Stepwise mutation of an antibody Fv against a bacterial acyl-CoA thioesterase

The target is an acyl-CoA thioesterase from an Acidobacteriaceae bacterium, and the sequence shown may be one domain of it: MKARANNSPKQMPRRERFRFETRIRFIDTDASGRIHYTAMFRYFESAEIEFMRTLGISYSGGGDYAFPRVHVDCDFMLAIKHDDLVEIEVSLRKLGRSSMRLEFQTYMGDALAAKGAVVIVCMDRRTGRPLTIPEELRSKLSSALSNSEA
The starting binder is an antibody Fv, numbered sequentially along each chain shown: VH: EVQLVESGGALVQPGRSLRLSCAASGFIFRYYRMHWVRQAPGKGLEWVSGITTQLGATGYADSVKGRFTISRDNAKNSLYLQVNSLRAEDTALYYCVKRDPYDDDDDDRDHNNSYWGQGTLVTVSS VL: DIVMTQFPLSLPVTPGEPASISCRSSQSLLNSGGNNLLDWYLQKPGQSPQLLIYLASKRASGVPDRFSGSGSGTDFTLKISRVEAEDVGVYYCMQSTKGYTFGQGTRLEIK

Computed backbone of the complex, before any changes:
Amino acid sequence: MKARANNSPKQMPRRERFRFETRIRFIDTDASGRIHYTAMFRYFESAEIEFMRTLGISYSGGGDYAFPRVHVDCDFMLAIKHDDLVEIEVSLRKLGRSSMRLEFQTYMGDALAAKGAVVIVCMDRRTGRPLTIPEELRSKLSSALSNSEA
Amino acid sequence: EVQLVESGGALVQPGRSLRLSCAASGFIFRYYRMHWVRQAPGKGLEWVSGITTQLGATGYADSVKGRFTISRDNAKNSLYLQVNSLRAEDTALYYCVKRDPYDDDDDDRDHNNSYWGQGTLVTVSS
Amino acid sequence: DIVMTQFPLSLPVTPGEPASISCRSSQSLLNSGGNNLLDWYLQKPGQSPQLLIYLASKRASGVPDRFSGSGSGTDFTLKISRVEAEDVGVYYCMQSTKGYTFGQGTRLEIK
Repeated sequence: MKARANNSPKQMPRRERFRFETRIRFIDTDASGRIHYTAMFRYFESAEIEFMRTLGISYSGGGDYAFPRVHVDCDFMLAIKHDDLVEIEVSLRKLGRSSMRLEFQTYMGDALAAKGAVVIVCMDRRTGRPLTIPEELRSKLSSALSNSEA
Repeated sequence: EVQLVESGGALVQPGRSLRLSCAASGFIFRYYRMHWVRQAPGKGLEWVSGITTQLGATGYADSVKGRFTISRDNAKNSLYLQVNSLRAEDTALYYCVKRDPYDDDDDDRDHNNSYWGQGTLVTVSS
Repeated sequence: DIVMTQFPLSLPVTPGEPASISCRSSQSLLNSGGNNLLDWYLQKPGQSPQLLIYLASKRASGVPDRFSGSGSGTDFTLKISRVEAEDVGVYYCMQSTKGYTFGQGTRLEIK
């Protein structure tokens, strides 16, 4: 474990990490004109869905599986306002037996404006119990976690 | 490794046009904002234009607005600058630039850095 | 527009001695998150510019620790603790809060 942990688990090189560009919509802002604090999670979700698409993953094809989010967080470093252009970097930081952790960094221009995380668990749709992530899904996710181009 | 190779610079008469190109490699081009910066002979650096990633939003220095157009072709990993109505003061070496966004993670070698090509020379002379 | 002013414009230095370059901005470069959006670049003779310092004080990858940046708001300083022959070139500060603007450059030479 820890021989890889002081340099690993190996992260995808920065130049290869997925990035999603979007504009902050008026409907997602509060009365001050800043992004509503909960709206950032919808932008994280949009970025996550496009990230998964680059890996050939669609949640709608899970059949007997569900992929609930069991943890979300966000720290805001800069004021993010209506009509700002942002870029959201997505990285898969952990891939466990039944869970995964995605991290998000939101940039305005060159500057970090927000960062956060989402933890997703693979669950049996009928029983609500955690399940081992299916091998075909794990194979696709592992390529984003353990890319050899570092 | 990040590589940026500019081309298309030439000696031209005032009022003419050129198209500058930048071939990019060593990173996923469509994920990064790109810029043009120029340097007149014996002079300092001047930002010319920038373009965002997927949405392609553009910005220009006041000195070139209305005459220059930045564009990108993400399928060809190429950045372009169309330079119209050239004037003597546009004579410069034009650099293609990739500027990483900043954050606190300082262990990644292609992070928190700036990459420049060798430039392509535009000379505007009668 | 933000004006960036460097001084001195010419800096002759004896090898092994320290050097200091100042940069002043017409507007504060401090963003709402407490970061100063100020780069320092070195352009060695015949080469493209290279990043030395970002966020006013952080060294870019591969930059020796004899280079340090300081300052906040409108006043910034680049220091070289012990100048070496390879440090010869033109140093530029650059703001990135609103577009990009470079200072005029400081030519560092060995005397």
Every structure and every binding outcome described here is computed; nothing has been measured.

Step 1 makes the heavy-chain mutation p.Pro101Ala. In the starting design, Pro101 sits in CDR-H3 and packs against the target's Arg19, Tyr107 and Asp110. Computed binding goes down, and the starting design remains the incumbent. Ala101 keeps only the contact with Tyr107, and heavy Asp103 no longer packs on that tyrosine either. A new contact between light Leu37 and target Ala111 does not make up for this. The smaller side chain probably leaves too little surface against the target.

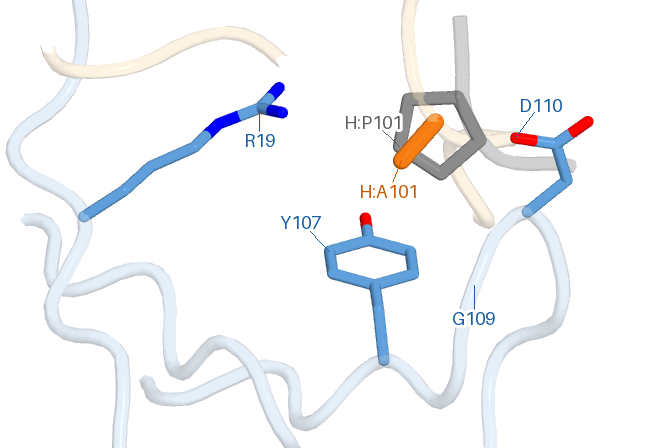
Heavy p.Pro101Ala in close-up, with the old side chain gray, the new one orange and the target's Arg19, Tyr107, Gly109 and Asp110 blue. The close-ups each come from a single predicted structure, whose polar contacts are dashed; only those that persist from model to model count as bonds in the text.

Step 2 turns to CDR-H2 with heavy p.Leu55Asp. Leu55 makes a backbone hydrogen bond to target Glu21 and lays its side chain against Glu21 and Thr22. Predicted binding is far weaker, so the mutation is dropped. The model no longer places the complex with confidence, which leaves no new contacts to read. A plausible reason is charge: the mutation puts an acid where a greasy side chain sat beside the acidic Glu21.

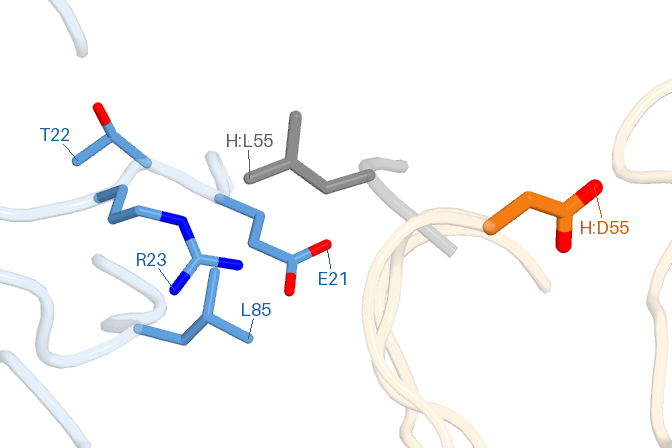
Heavy p.Leu55Asp, the variant laid onto the earlier design's pose, with target Glu21, Thr22, Arg23 and Leu85.

Step 3 is heavy p.Phe27Trp, in CDR-H1. Phe27 packs on target Arg15. The score barely separates the variant from the incumbent, which stays in place. Trp27 packs on Arg15 just as the phenylalanine does, and the main difference elsewhere is that heavy Asp103 no longer sits close to the like-charged Glu89. One large aromatic seems to stand in for another here.

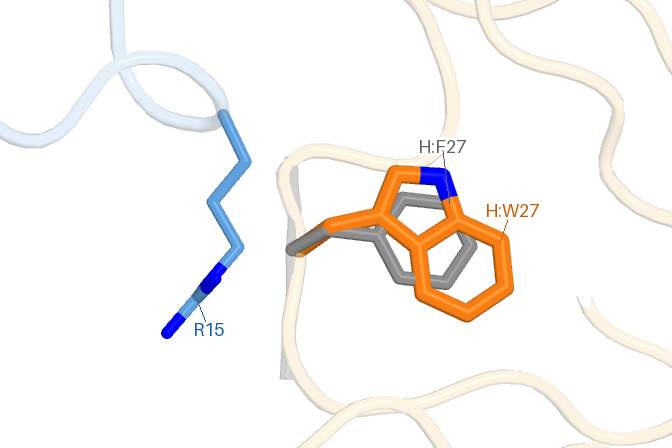
Heavy p.Phe27Trp in close-up, with target Arg15.

Step 4 is heavy p.Gln54His, in CDR-H2. The side chain of Gln54 hydrogen-bonds to the target backbone at Arg19 and Glu21, and its own backbone bonds to Glu21. The variant is far inferior by the score, and the glutamine is kept. His54 still holds Glu21 through both backbone and side chain, and packs on it too, but the bond to Arg19 is gone. Heavy Thr52 and light Leu37 pick up contacts with Leu85 and Ala111. Losing the reach to Arg19 may matter, though so large a drop is more than these contacts readily explain.

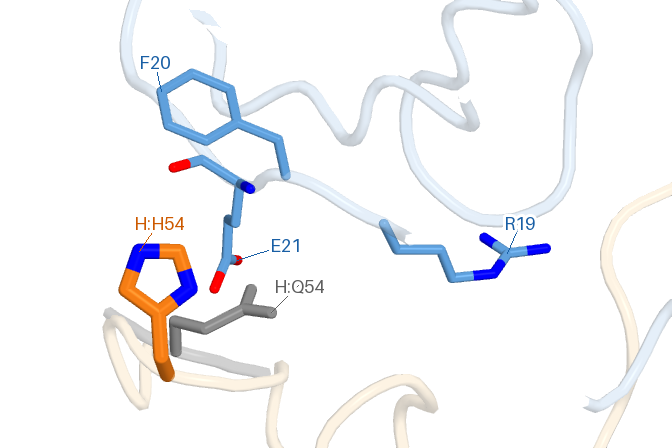
Heavy p.Gln54His in close-up, with target Arg19, Phe20 and Glu21.

Step 5 combines three mutations: p.Gly26Leu/p.Tyr102Met in the heavy chain and p.Tyr100Pro in the light chain. Gly26 gives a backbone hydrogen bond to Arg15, Tyr102 packs on Asp110 and pairs with it backbone to backbone, and light Tyr100 hydrogen-bonds to Asp110. Together they lower computed binding, and none is carried forward. Met102 retains only the backbone pairing, while Leu26 and Pro100 make no lasting contact with the target. Heavy Asp107 gains salt bridges with Arg17 and Arg93, evidently not enough to compensate. The loss of polar and packing contacts fits the result, but the step cannot say which mutation is responsible.

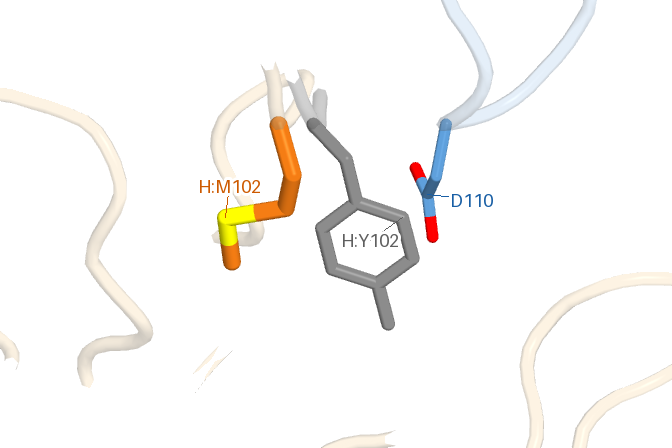
Heavy p.Tyr102Met, one of the three mutations, in close-up with target Asp110.

Step 6 is heavy p.Thr53Gly, in CDR-H2. Thr53 hydrogen-bonds to Glu21 through both its backbone and its side chain. Predicted binding is essentially unchanged, and the incumbent stands. Gly53 merely grazes Glu21, and heavy Arg33 and Asp103 lose their packing on Glu87 and Tyr107. Heavy Thr52 now packs on Leu85, which may offset part of the loss, but the contacts do not really explain why the change costs so little.

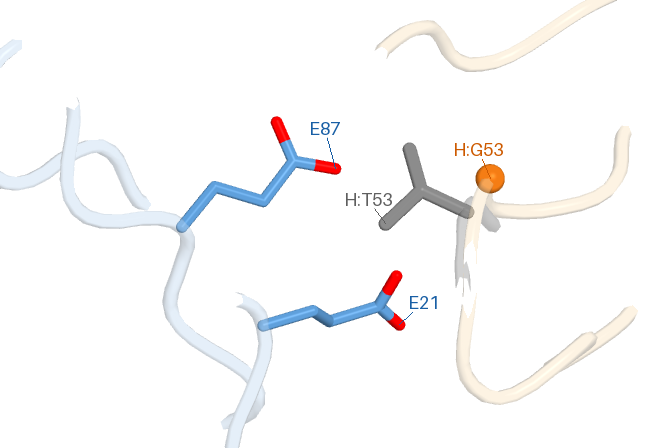
Heavy p.Thr53Gly in close-up, with target Glu21 and Glu87.

Step 7 is heavy p.Tyr31Pro, in CDR-H1. Tyr31 packs across three neighboring target residues, Arg17, Phe18 and Arg19. Computed binding goes down sharply, and Tyr31 is retained. The model finds no pose it trusts, so there are no replacement contacts to describe. Proline lacks the aromatic ring that lies against the two arginines and the phenylalanine, which is the likeliest reason.

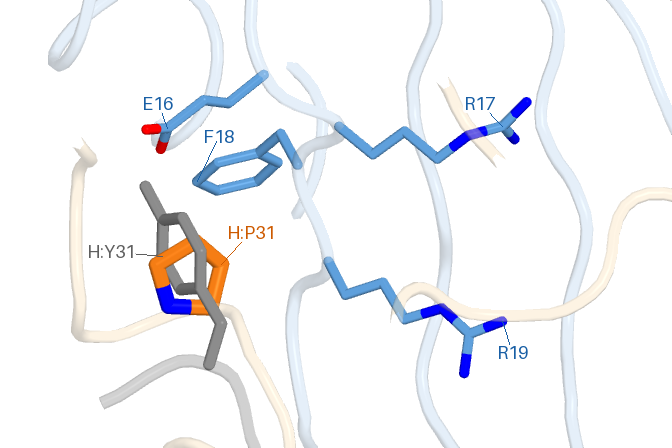
Heavy p.Tyr31Pro in close-up, with target Glu16, Arg17, Phe18 and Arg19.

Step 8 is heavy p.Arg99Tyr, near the start of CDR-H3. In the incumbent, Arg99 only just reaches target Asp110. By the score the variant is far inferior, and the arginine stays. Again the complex cannot be placed with confidence. The mutation removes a positive charge near an acidic residue, which may be part of the answer, although so slight a contact does not by itself account for so large a loss.

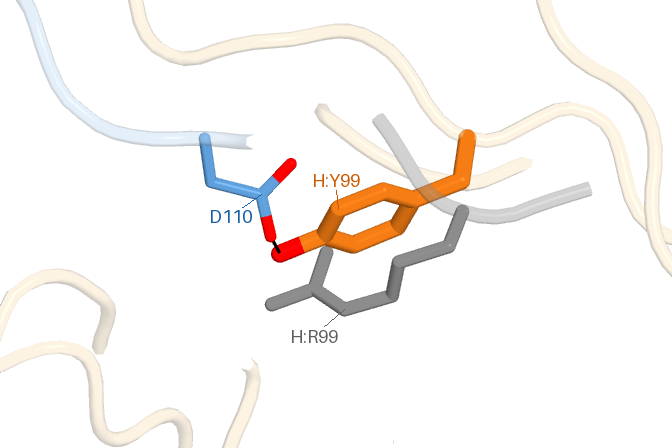
Heavy p.Arg99Tyr in close-up, with target Asp110.

Step 9 returns to position 55 with heavy p.Leu55Gly. Leu55 still has its backbone hydrogen bond to Glu21 and its packing on Glu21 and Thr22. Predicted binding is much weaker, and the leucine is kept. The whole pose shifts: Gly55 scarcely meets Glu21, Thr53 bonds to Glu87 instead, and the contacts of heavy Gly26 and Phe27 with Arg15 disappear. Glycine has no side chain to bury, so the loss of hydrophobic contact probably underlies the drop.

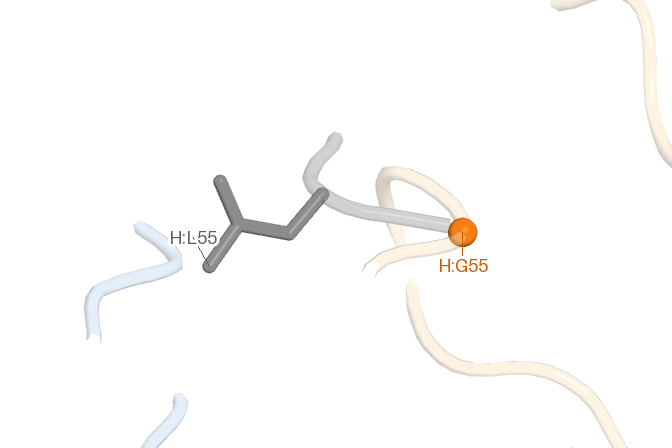
Heavy p.Leu55Gly, the old binder laid onto the new pose, with no target residue close enough to be drawn.

Step 10 is heavy p.Asp100Glu, in CDR-H3. Asp100 makes only marginal contact with target Asp110. Computed binding goes up, and the variant becomes the incumbent. Glu100 forms a salt bridge with Arg19. The pose shifts as well: heavy Ile28 and Tyr32 turn to Glu16, while Gly26 and Phe27 lose their contacts with Arg15. The longer acid probably helps by reaching a target arginine.

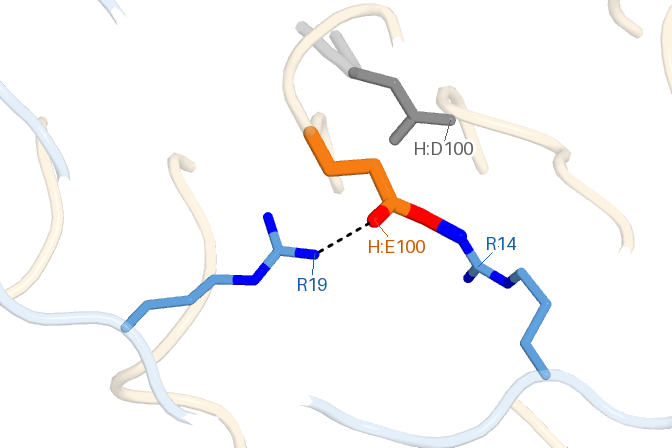
Heavy p.Asp100Glu in close-up, with target Arg14 and Arg19.

Step 11 moves to the light chain with p.Ser96Ala, in CDR-L3. Ser96 hydrogen-bonds to Asp110. The variant is superior by the score and is carried forward as the incumbent. Ala96 hardly touches Asp110, but the pose shifts again: heavy Arg99 now packs on Asp110, heavy Asp103 forms a salt bridge with Arg14, and light Ser32 bonds to the backbone of Met77. The gain probably comes from these charged contacts rather than from the alanine itself.

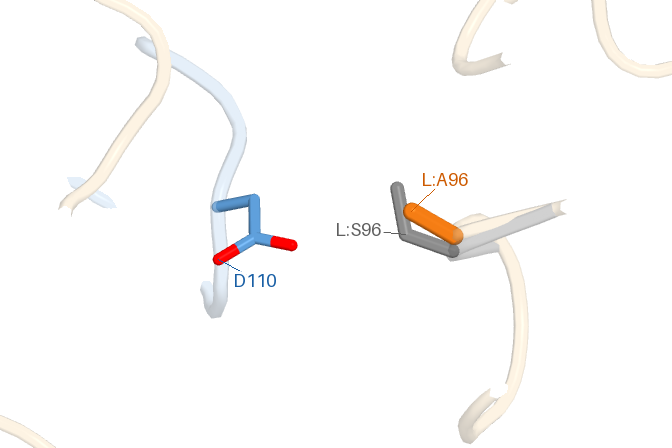
Light p.Ser96Ala in close-up, with target Asp110.

Step 12 combines heavy p.Phe27Leu/p.Glu100Asp with light p.Asn31Leu; the second reverses the mutation of step 10. In the incumbent, Phe27 grazes Glu16, Glu100 grazes Asp110, and Asn31 packs on Leu78. Predicted binding is weaker, and all three are set aside. The three new residues touch the same target residues as before, but the pose shifts and heavy Arg99 loses both its packing on Asp110 and its salt bridge with it. That lost charge pairing is the likeliest cause, whichever mutation brings it about.

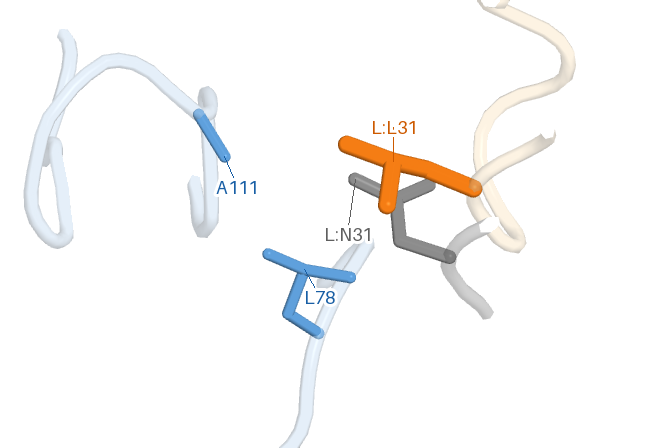
Light p.Asn31Leu, one of the three mutations, in close-up with target Leu78 and Ala111.

Step 13 joins heavy p.Asp103Trp/p.His111Tyr with light p.Ser32Asp. Asp103 has its salt bridge with Arg14, His111 makes no lasting contact, and Ser32 bonds to the backbone of Met77. Computed binding goes up, and all three mutations enter the new incumbent. Trp103 packs on Arg14 and Arg15, Tyr111 brushes Arg15, and Asp32 lies at the edge of Met77 and Leu78. Heavy Tyr32 also packs on Arg15 and bonds to Arg19. Aromatic surface against arginines may explain the gain, but the mutations are not tested apart.

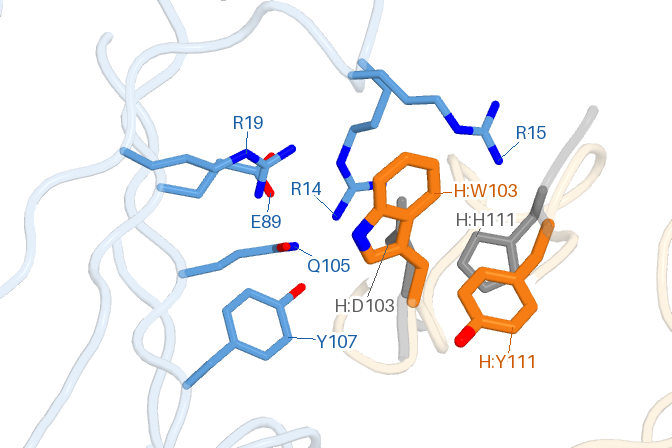
Heavy p.Asp103Trp/p.His111Tyr in close-up, with target Arg14, Arg15, Arg19, Glu89, Gln105 and Tyr107.

Step 14 is heavy p.Tyr31Ile. Tyr31 still packs on Arg17, Phe18 and Arg19. Predicted binding falls a long way, and the tyrosine remains. Ile31 only skims Arg17 and Arg19 and misses Phe18, while heavy Glu100 loses a salt bridge with Arg15. As with proline, the missing aromatic ring is the probable reason.

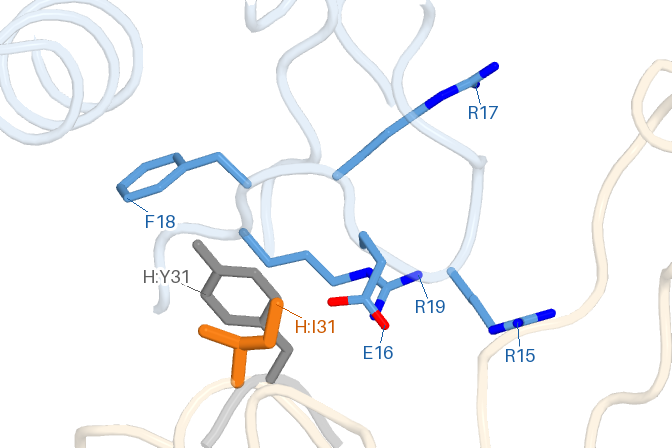
Heavy p.Tyr31Ile in close-up, with target Arg15, Glu16, Arg17, Phe18 and Arg19.

Step 15 is heavy p.Tyr32Asn/p.Arg99Asp/p.Asp104Ser. Tyr32 packs on Arg15 and Arg19 and hydrogen-bonds to both, Arg99 packs on Asp110 and forms a salt bridge with it, and Asp104 just meets Leu112. The triple variant is far inferior by the score and is not adopted. No confident placement results. Setting an acid at position 99 against Asp110 would be expected to repel, but the three effects cannot be separated.

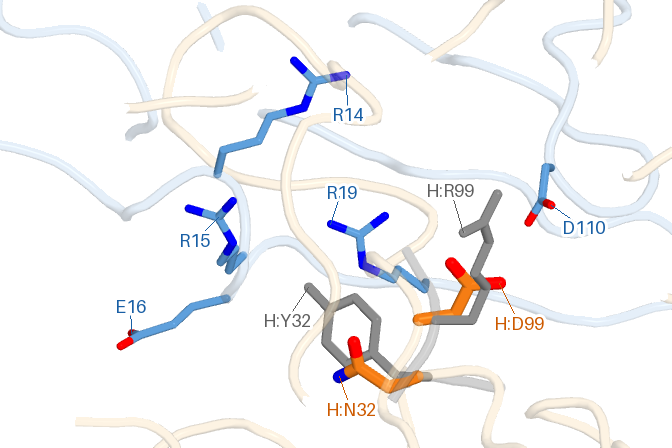
Heavy p.Tyr32Asn/p.Arg99Asp, the variant laid onto the earlier design's pose, with target Arg14, Arg15, Glu16, Arg19 and Asp110.

The best design is therefore the incumbent from step 13, predicted to bind far more strongly than the starting design. It carries heavy p.Asp100Glu/p.Asp103Trp/p.His111Tyr and light p.Ser32Asp/p.Ser96Ala: VH: EVQLVESGGALVQPGRSLRLSCAASGFIFRYYRMHWVRQAPGKGLEWVSGITTQLGATGYADSVKGRFTISRDNAKNSLYLQVNSLRAEDTALYYCVKREPYWDDDDDRDYNNSYWGQGTLVTVSS VL: DIVMTQFPLSLPVTPGEPASISCRSSQSLLNDGGNNLLDWYLQKPGQSPQLLIYLASKRASGVPDRFSGSGSGTDFTLKISRVEAEDVGVYYCMQATKGYTFGQGTRLEIK

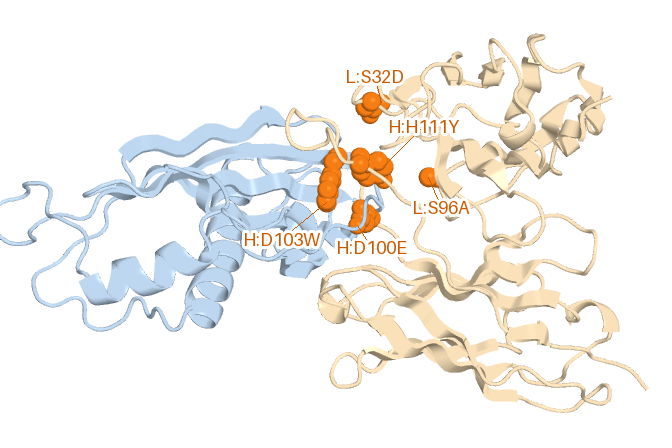
The whole final complex, with the target pale blue, the binder pale orange and the side chains that differ from the start shown as orange spheres.

What the predictions favor is a heavy chain that meets an arginine-rich stretch, Arg14 to Arg19, with aromatics and acids, and meets Glu21 and Asp110 without adding negative charge. Position 31 wants tyrosine: neither proline nor isoleucine replaces it. Position 55 wants a greasy side chain such as leucine, not an acid or glycine. Position 54 favors glutamine over histidine. Position 99 favors arginine, which pairs with Asp110 in the final design; tyrosine fails there, and aspartate fails in company. Position 100 favors glutamate over aspartate, and position 101 proline over alanine.

Some positions are more forgiving. Heavy 27 accepts phenylalanine or tryptophan, and heavy 53 tolerates glycine. Light 96 does better as alanine, even at the price of a hydrogen bond. Tryptophan at heavy 103 looks promising against Arg14 and Arg15, but its share of the gain is unproven, as are the shares of heavy Tyr111 and light Asp32. Keeping the tyrosines at heavy 32, heavy 102 and light 100 seems prudent, though each is tested only alongside other mutations.